# Nanobody variants against a Hyphomicrobiales transcriptional regulator

Target, a transcriptional regulator from Hyphomicrobiales (possibly a single domain): MLYIGPMAKRHDTGLSLALKAMGTAEKLATELRITPQAVSQWEKVPLTRVFDVERATGISRHQLRPDFFGERPEAMA

Starting nanobody, numbered sequentially along its chain: QVQLVESGGGLVQAGGSLRLSCAASGSTVSDDVIGWYRQAPGKQRELVAAIFPGDRKYYADSVKGRFTLSRDNAKNTVYLQMNSLKPEDTAVYYCNVNETPDYWGQGTQVTVSS

Co-folded model of the target and the binder:
């Protein structure tokens, strides 16, 4: 098992899930049409990007930012 | 610096309505996520509703269908229309630009009597 930064205390769980889903920060950046440098500066998935990241990765907004949305699944429409 | 001013709170009977205002300065409400939070005595502050760039809106399950967000970009103001109010909605309501939570206003008290 090799993943860079396994004990980095600044990695956010939601951001880590999004990066793992895409494989690389570069691939996520490409899907969002932003630079890899912008993604590399994130400590958390930005709220302004959270729905775009949800769409690109399949990781729910509640998993991406539980601090904002809470950990409950969104109710059915 | 970013300044946020909440207003529009008050005492209302259950089933009543109030409109809260969040006026921002030093920031453009159309470019950021603006969230409404509330805190009842003895409870943690919770997200109630948020408006995102492009006017996407999020509502907590407890208020969905009763609360409505709107934005007036010319006035740099976000409104929370609260209808069908319940005693459980009693709290101090705050608005915030969520990427910078250090810019909390004093809040506006909403009290819903039964």
């Amino acid at each position: 098992m090799l993943y860079i930064g396994p004990m980095a205390k600044r990695h956010d769980t939601g951001l880590s899930l999004a990066l793992k889903a895409m494989g690389t920060a570069e691939k996520l950046a490409t899907e969002l049409r932003i630079t890899p440098q912008a993604v590399s500066q994130w400590e958390k998935v930005p709220l302004t990007r959270v729905f775009d990241v949800e769409r690109a990765t399949g990781i729910s907004r509640h998993q991406l930012r539980p601090d904002f949305f809470g950990e409950r699944p969104e109710a059915m429409a | 610096q970013v300044q946020l001013v909440e207003s529009g709170g008050g005492l209302v009977q259950a089933g009543g309505s109030l409109r809260l205002s969040c006026a921002a300065s030093g920031s453009t409400v159309s470019d950021d996520v603006i969230g409404w939070y509330r805190q009842a005595p003895g409870k943690q502050r919770e997200l109630v509703a948020a408006i995102f760039p492009g006017d996407r809106k999020y509502y907590a399950d407890s208020v969905k269908g009763r609360f409505t967000l709107s934005r007036d970009n010319a006035k740099n103001t976000v409104y929370l229309q609260m209808n069908s109010l319940k005693p459980e909605d009693t709290a101090v309501y705050y608005c915030n630009v969520n990427e910078t939570p250090d810019y909390w206003g004093q809040g506006t008290q909403v009290t819903v009597s039964s």

All structures and binding effects described here were computed, not measured.

## Variant 1

When D to N at position 31 (CDR1), F to Y at 52 (CDR2) and N to T at 98 (CDR3) were introduced, the predicted verdict for binding was impairment. Neither this variant nor the starting design, which served as the template, could be placed reliably on the target.

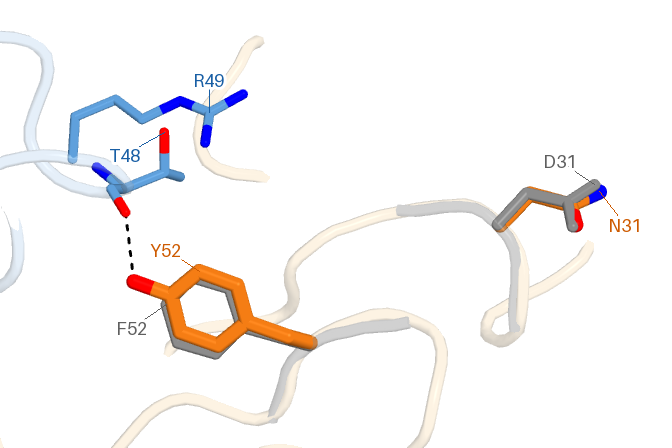
Edits at 31 and 52 near target T48 and R49, with the template overlaid (old side chains gray, new orange, target blue). The close-ups each come from a single predicted structure, whose polar contacts are dashed; the text follows the consensus of the predictions, so the two can differ.

## Variant 2

A to I at position 50, Y to W at 58 (both CDR2) and N to L at 98 made the binder stick less tightly in the model. These more hydrophobic side chains produced no dependable binding mode.

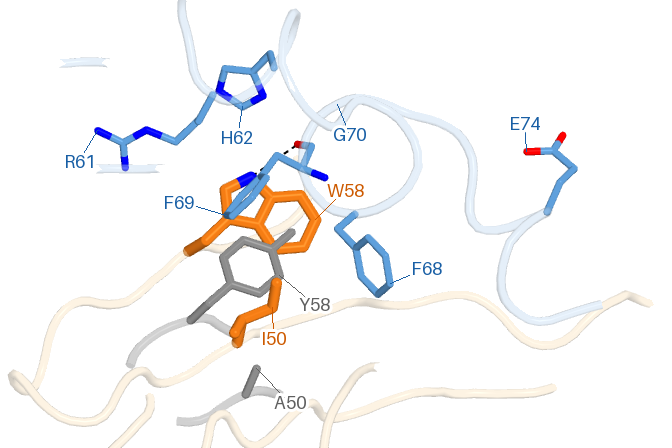
Edits at 50 and 58 near target R61, H62, F68 and F69.

## Variant 3

The variant carrying R to W at position 56 (CDR2), N to F at 98 and E to L at 99 (CDR3) was a weaker predicted binder. Three polar residues became hydrophobic, and placement remained uncertain.

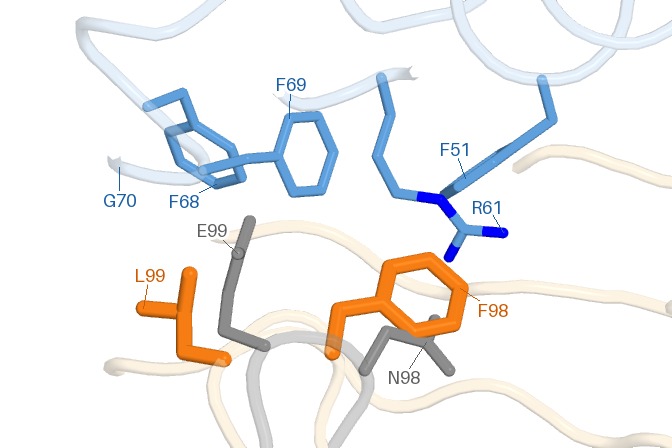
Edits at 98 and 99 near target F51, F68 and F69, with the template overlaid.

## Variant 4

With V to F at position 33 (CDR1), Y to R at 58 and N to L at 98 in place, predicted engagement was worse than the template's. No trustworthy contacts were available to explain this.

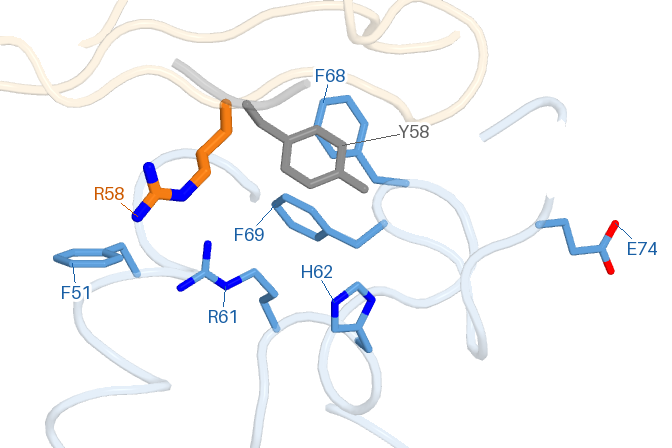
The edit at 58 near target R61, H62, F69 and E74.

## Variant 5

For D to H at position 31 and Y to I at 58, the predicted verdict was essentially no change. Removing an acid and an aromatic ring left the binding mode unresolved.

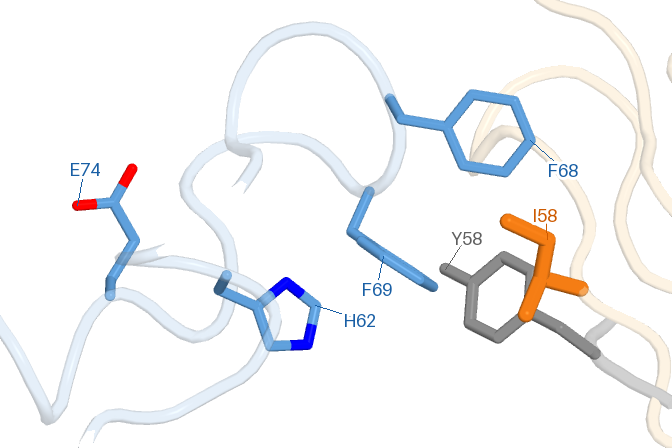
The edit at 58 near target H62, F68, F69 and E74.

## Variant 6

A to I at position 50, F to H at 52 and R to Y at 56 were predicted to loosen binding. This remodelled CDR2 also found no convincing site, and the starting design remained the template.

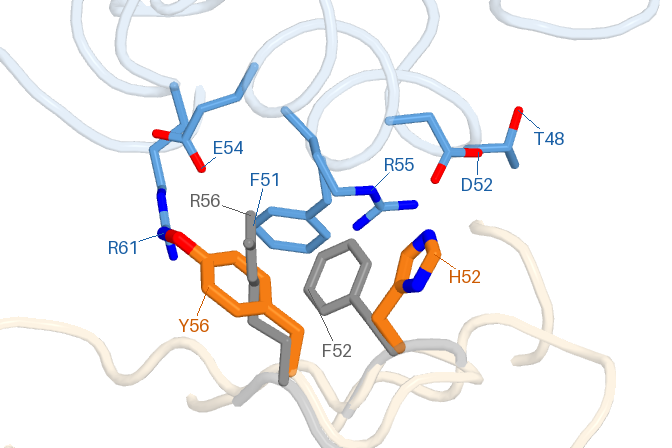
Edits at 52 and 56 near target T48, F51 and R55, with the template overlaid.

## Variant 7

The variant carrying F to W at position 52 and N to G at 98 was a far stronger predicted binder and became the template. A defined complex emerged. Binder W52 lay against target F51, F68 and F69 and hydrogen-bonded to the backbone of target L47. Tryptophan offers both a broad ring and an NH donor, which plausibly suited an aromatic patch beside exposed backbone.

Binder G98 only grazed target L47, R65 and F68, so losing its side chain may have allowed a closer approach. The two contributions were not separated.

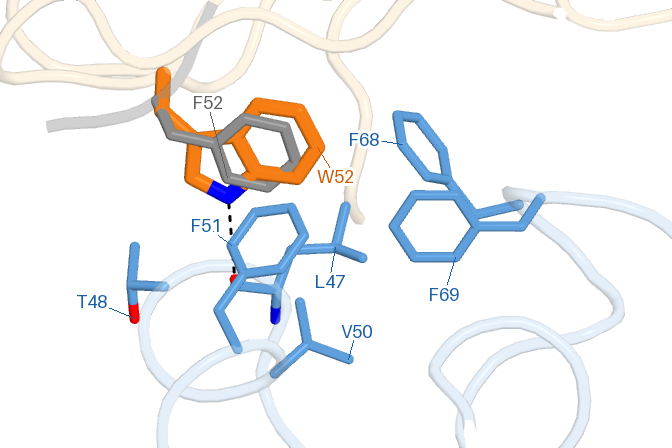
The edit at 52 among target L47, F51, F68 and F69.

## Variant 8

With V to G at position 33, A to V at 50 and Y to F at 58 in place, predicted engagement was far worse, and the defined complex was lost. In the template, V33 had rested on target L47 and F68, A50 on F68, and Y58 on R61 and F69. Lost packing at 33, crowding at 50 or the missing hydroxyl at 58 could each have contributed.

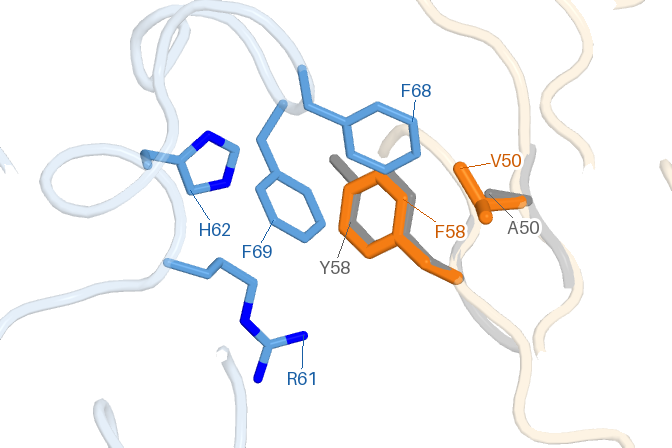
Edits at 50 and 58 near target R61, F68 and F69, overlaid on the template's pose.

## Variant 9

When T to D at position 28, I to M at 34 (both CDR1) and T to D at 100 (CDR3) were introduced, the predicted verdict was impairment. None of these positions touched the target consistently before or after, so contacts did not explain the loss.

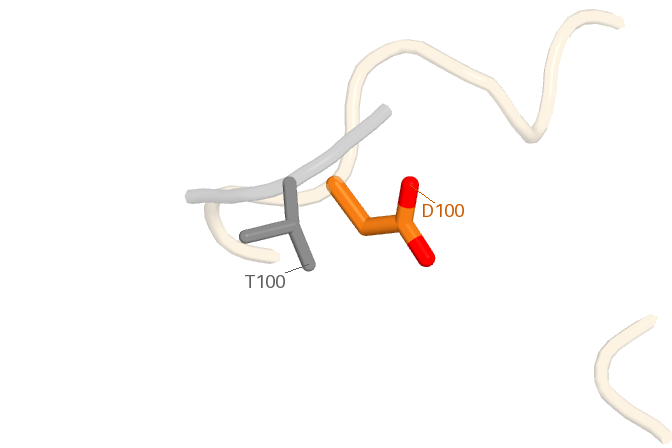
The edit at 100, with no target residue close enough to draw.

## Variant 10

V to Y at position 33, W to D at 52 and G to A at 98 made the binder stick far less tightly in the model, with no reliable placement. Aspartate could replace neither the packing of W52 on the target's phenylalanines nor its hydrogen-bond donor. The larger residues at 33 and 98 may also have crowded target L47 and F68.

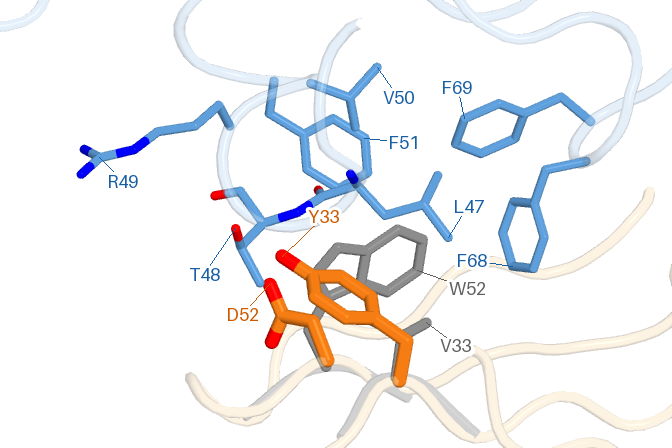
Edits at 33 and 52 near target L47, F51, F68 and F69, overlaid on the template's pose.

## Variant 11

The variant carrying I to M at position 34 and T to D at 100 was a weaker predicted binder. Neither position held a lasting target contact, before or after. The loss in variant 9 thus recurred without the edit at 28. Residue 34 usually faces a nanobody's core, so methionine may have disturbed loop support, although it was not tested alone.

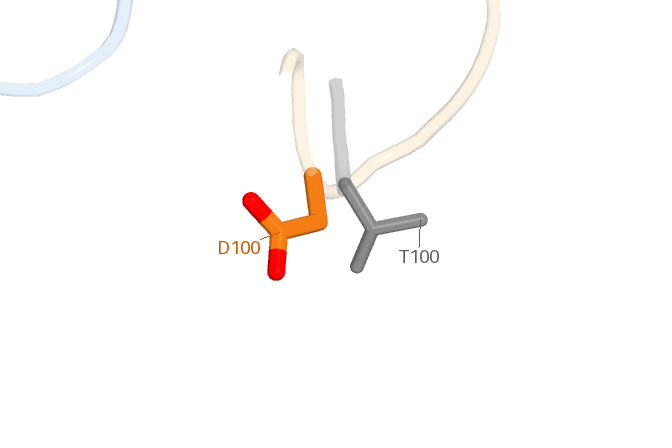
The edit at 100, with no target residue within drawing range.

## Variant 12

With G to D at position 98 and E to N at 99 in place, predicted engagement was far worse and placement became uncertain. Binder E99 had formed a salt bridge with target R65, while packing against target L47 and hydrogen-bonding to its backbone. Shorter, neutral asparagine could not form that bridge, and the acid at 98 may have lacked room.

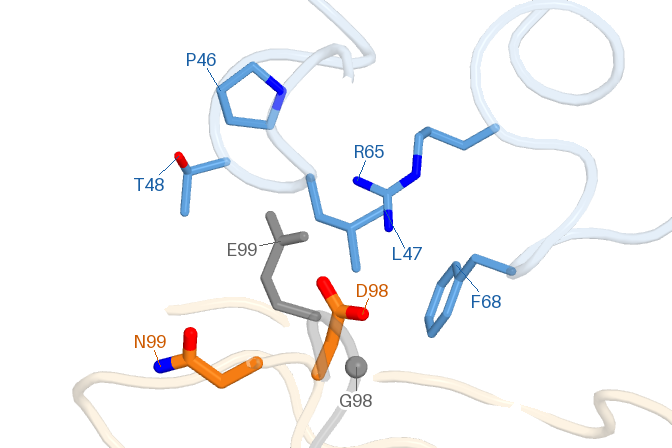
Edits at 98 and 99 near target L47, R65 and F68, overlaid on the template's pose.

## Variant 13

For R to V at position 56 and Y to S at 58, the predicted verdict was severe impairment, with no dependable complex. Binder R56 had lain against target F51, and Y58 against R61 and F69. The shorter replacements probably covered too little of that surface.

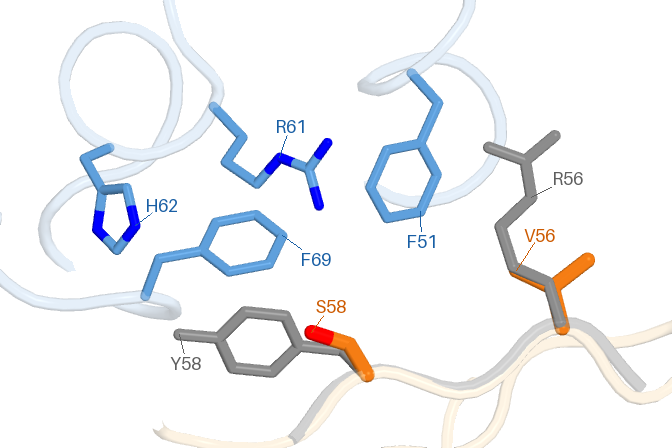
Edits at 56 and 58 near target F51, R61 and F69, overlaid on the template's pose.

## Variant 14

V to N at position 33, R to W at 56 and G to A at 98 were predicted to loosen binding greatly, and no clear binding mode remained. Polar asparagine was probably a poor substitute for V33 against target L47 and F68. A rigid ring beside target F51 or an added methyl at 98 could also have interfered.

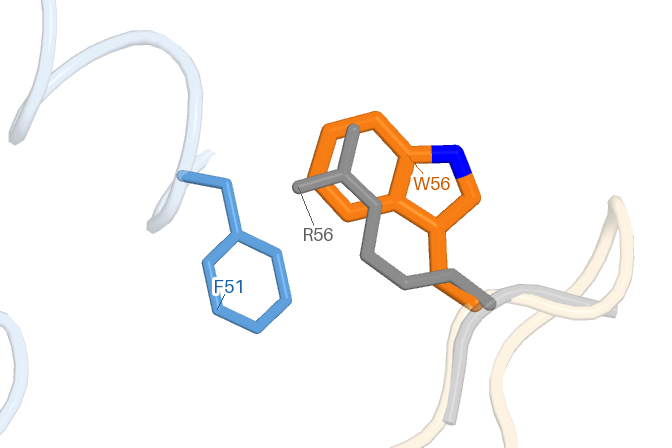
The edit at 56 beside target F51, overlaid on the template's pose.

## Variant 15

The variant carrying R to I at position 56 and Y to M at 58 was a weaker predicted binder, though it kept a defined complex. Binder I56 only brushed target F51, and M58 retained target F69 but lost R61. The binder's own framework L47 also lost its packing on target F69. Hydrophobicity alone apparently did not replace the reach of arginine and the flat face of tyrosine.

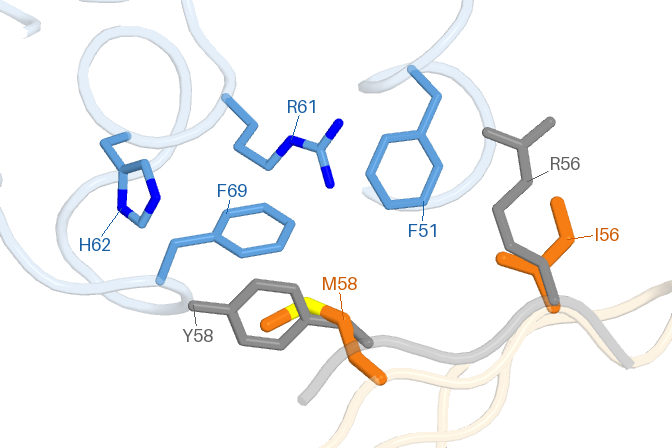
Edits at 56 and 58 near target F51, R61, H62 and F69.

## Variant 16

With R to W at position 56, G to M at 98 and E to Y at 99 in place, predicted engagement was far worse and could not be localized. The charge that had paired with target R65 was gone, and the bulk added beside target F51 and F68 evidently did not compensate.

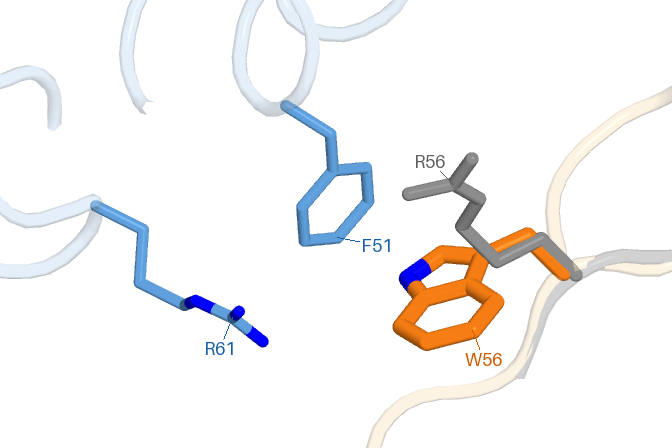
The edit at 56 near target F51 and R61, overlaid on the template's pose.

## Variant 17

When R to Q at position 56, Y to D at 58 and G to Y at 98 were introduced, the predicted verdict was severe impairment, without a reliable complex. Aspartate removed the ring that had covered target R61 and F69, while tyrosine may have obstructed the close approach to target L47, R65 and F68.

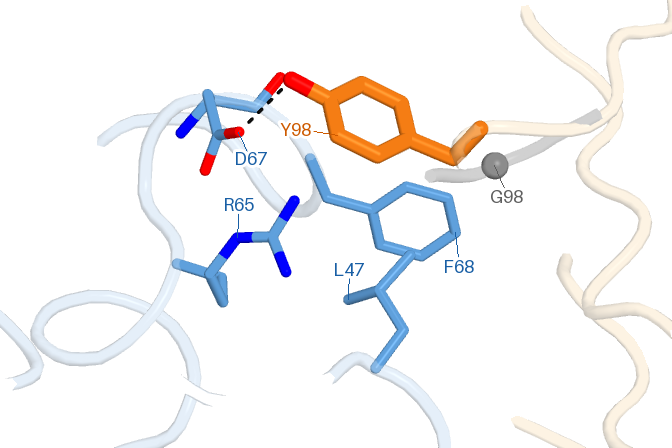
The edit at 98 near target L47, R65, D67 and F68.

## Variant 18

T to S at position 28, W to F at 52 and R to Q at 56 made the binder stick less tightly in the model. Position 28 stayed out of contact, and Q56 still rested on target F51. Binder F52 packed on target L47 and F51 but lost F68, F69 and the backbone hydrogen bond, consistent with a smaller ring lacking a donor. A defined complex nevertheless survived with the original F52, hinting that G98 had contributed in variant 7.

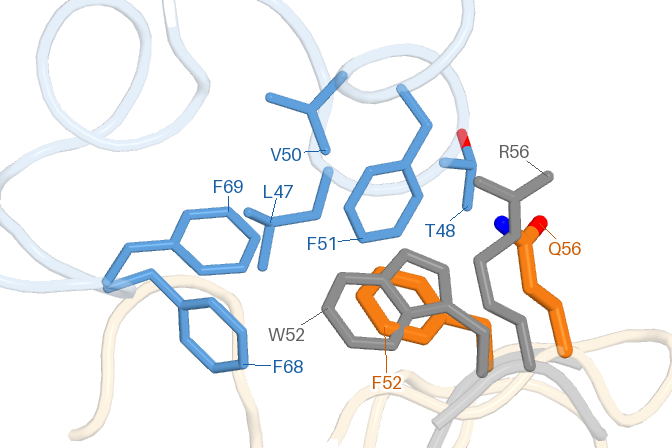
Edits at 52 and 56 near target L47, F51, F68 and F69.

## Variant 19

The variant carrying T to D at position 28, D to I at 32 (CDR1) and T to D at 100 was a stronger predicted binder and became the template. Positions 28 and 32 had no persistent target contact before or after. Position 100, previously unengaged, now formed a salt bridge with target K44.

D100 had made no such bridge in variants 9 and 11, which carried M34 and D32. Its benefit, if any, therefore seemed to depend on the surrounding sequence, and an indirect effect of I32 could not be excluded.

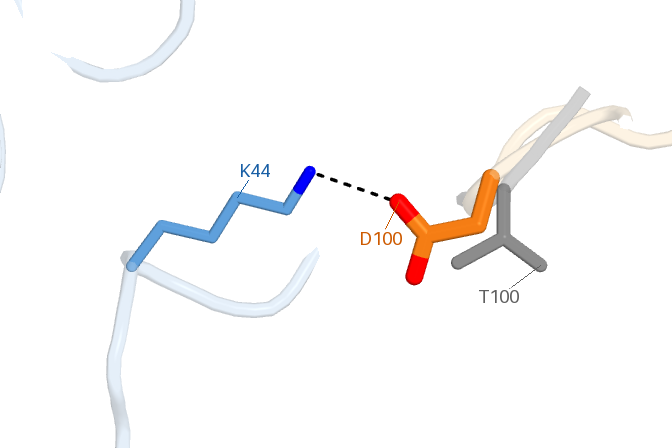
The edit at 100 beside target K44.

## Resulting design and target preferences

Variant 19 was the best design overall, carrying W52 and G98 from variant 7 together with D28, I32 and D100. Its predicted binding far exceeded that of the start, although the interface was modelled with only moderate confidence.

Final sequence: QVQLVESGGGLVQAGGSLRLSCAASGSDVSDIVIGWYRQAPGKQRELVAAIWPGDRKYYADSVKGRFTLSRDNAKNTVYLQMNSLKPEDTAVYYCNVGEDPDYWGQGTQVTVSS

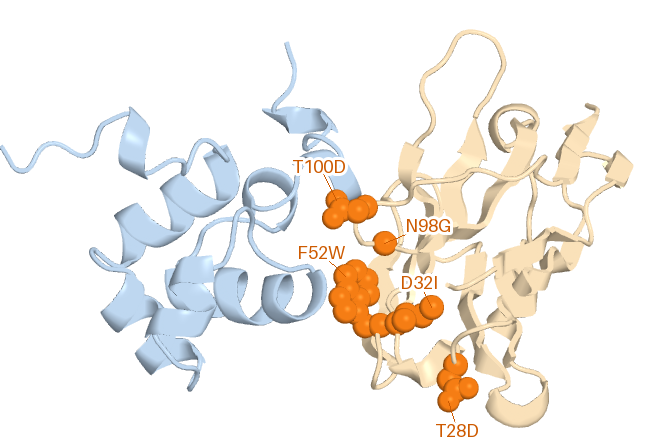
The whole complex, with the target pale blue, the binder pale orange and side chains that differ from the start as orange spheres.

The predictions favored close coverage of the target's helical hydrophobic patch of L47, F51, F68 and F69. Tryptophan suited binder position 52, combining aromatic packing with a backbone hydrogen bond. Compact nonpolar residues surrounded it: binder V33 on target L47, A50 on F68, and framework L47 on F68 and F69. A long side chain at 56 reached target F51, and tyrosine at 58 spanned R61 and F69. In CDR3, the predictions favored glycine at 98, glutamate at 99 for target R65 and, more tentatively, aspartate at 100 for K44.

They disfavored any side chain at 98, loss of the acid at 99, smaller residues at 52 or 58, short branched or bulky aromatic residues at 56, replacement of V33 or A50, and methionine at 34. Because every variant combined edits, these preferences remained inferences rather than isolated effects.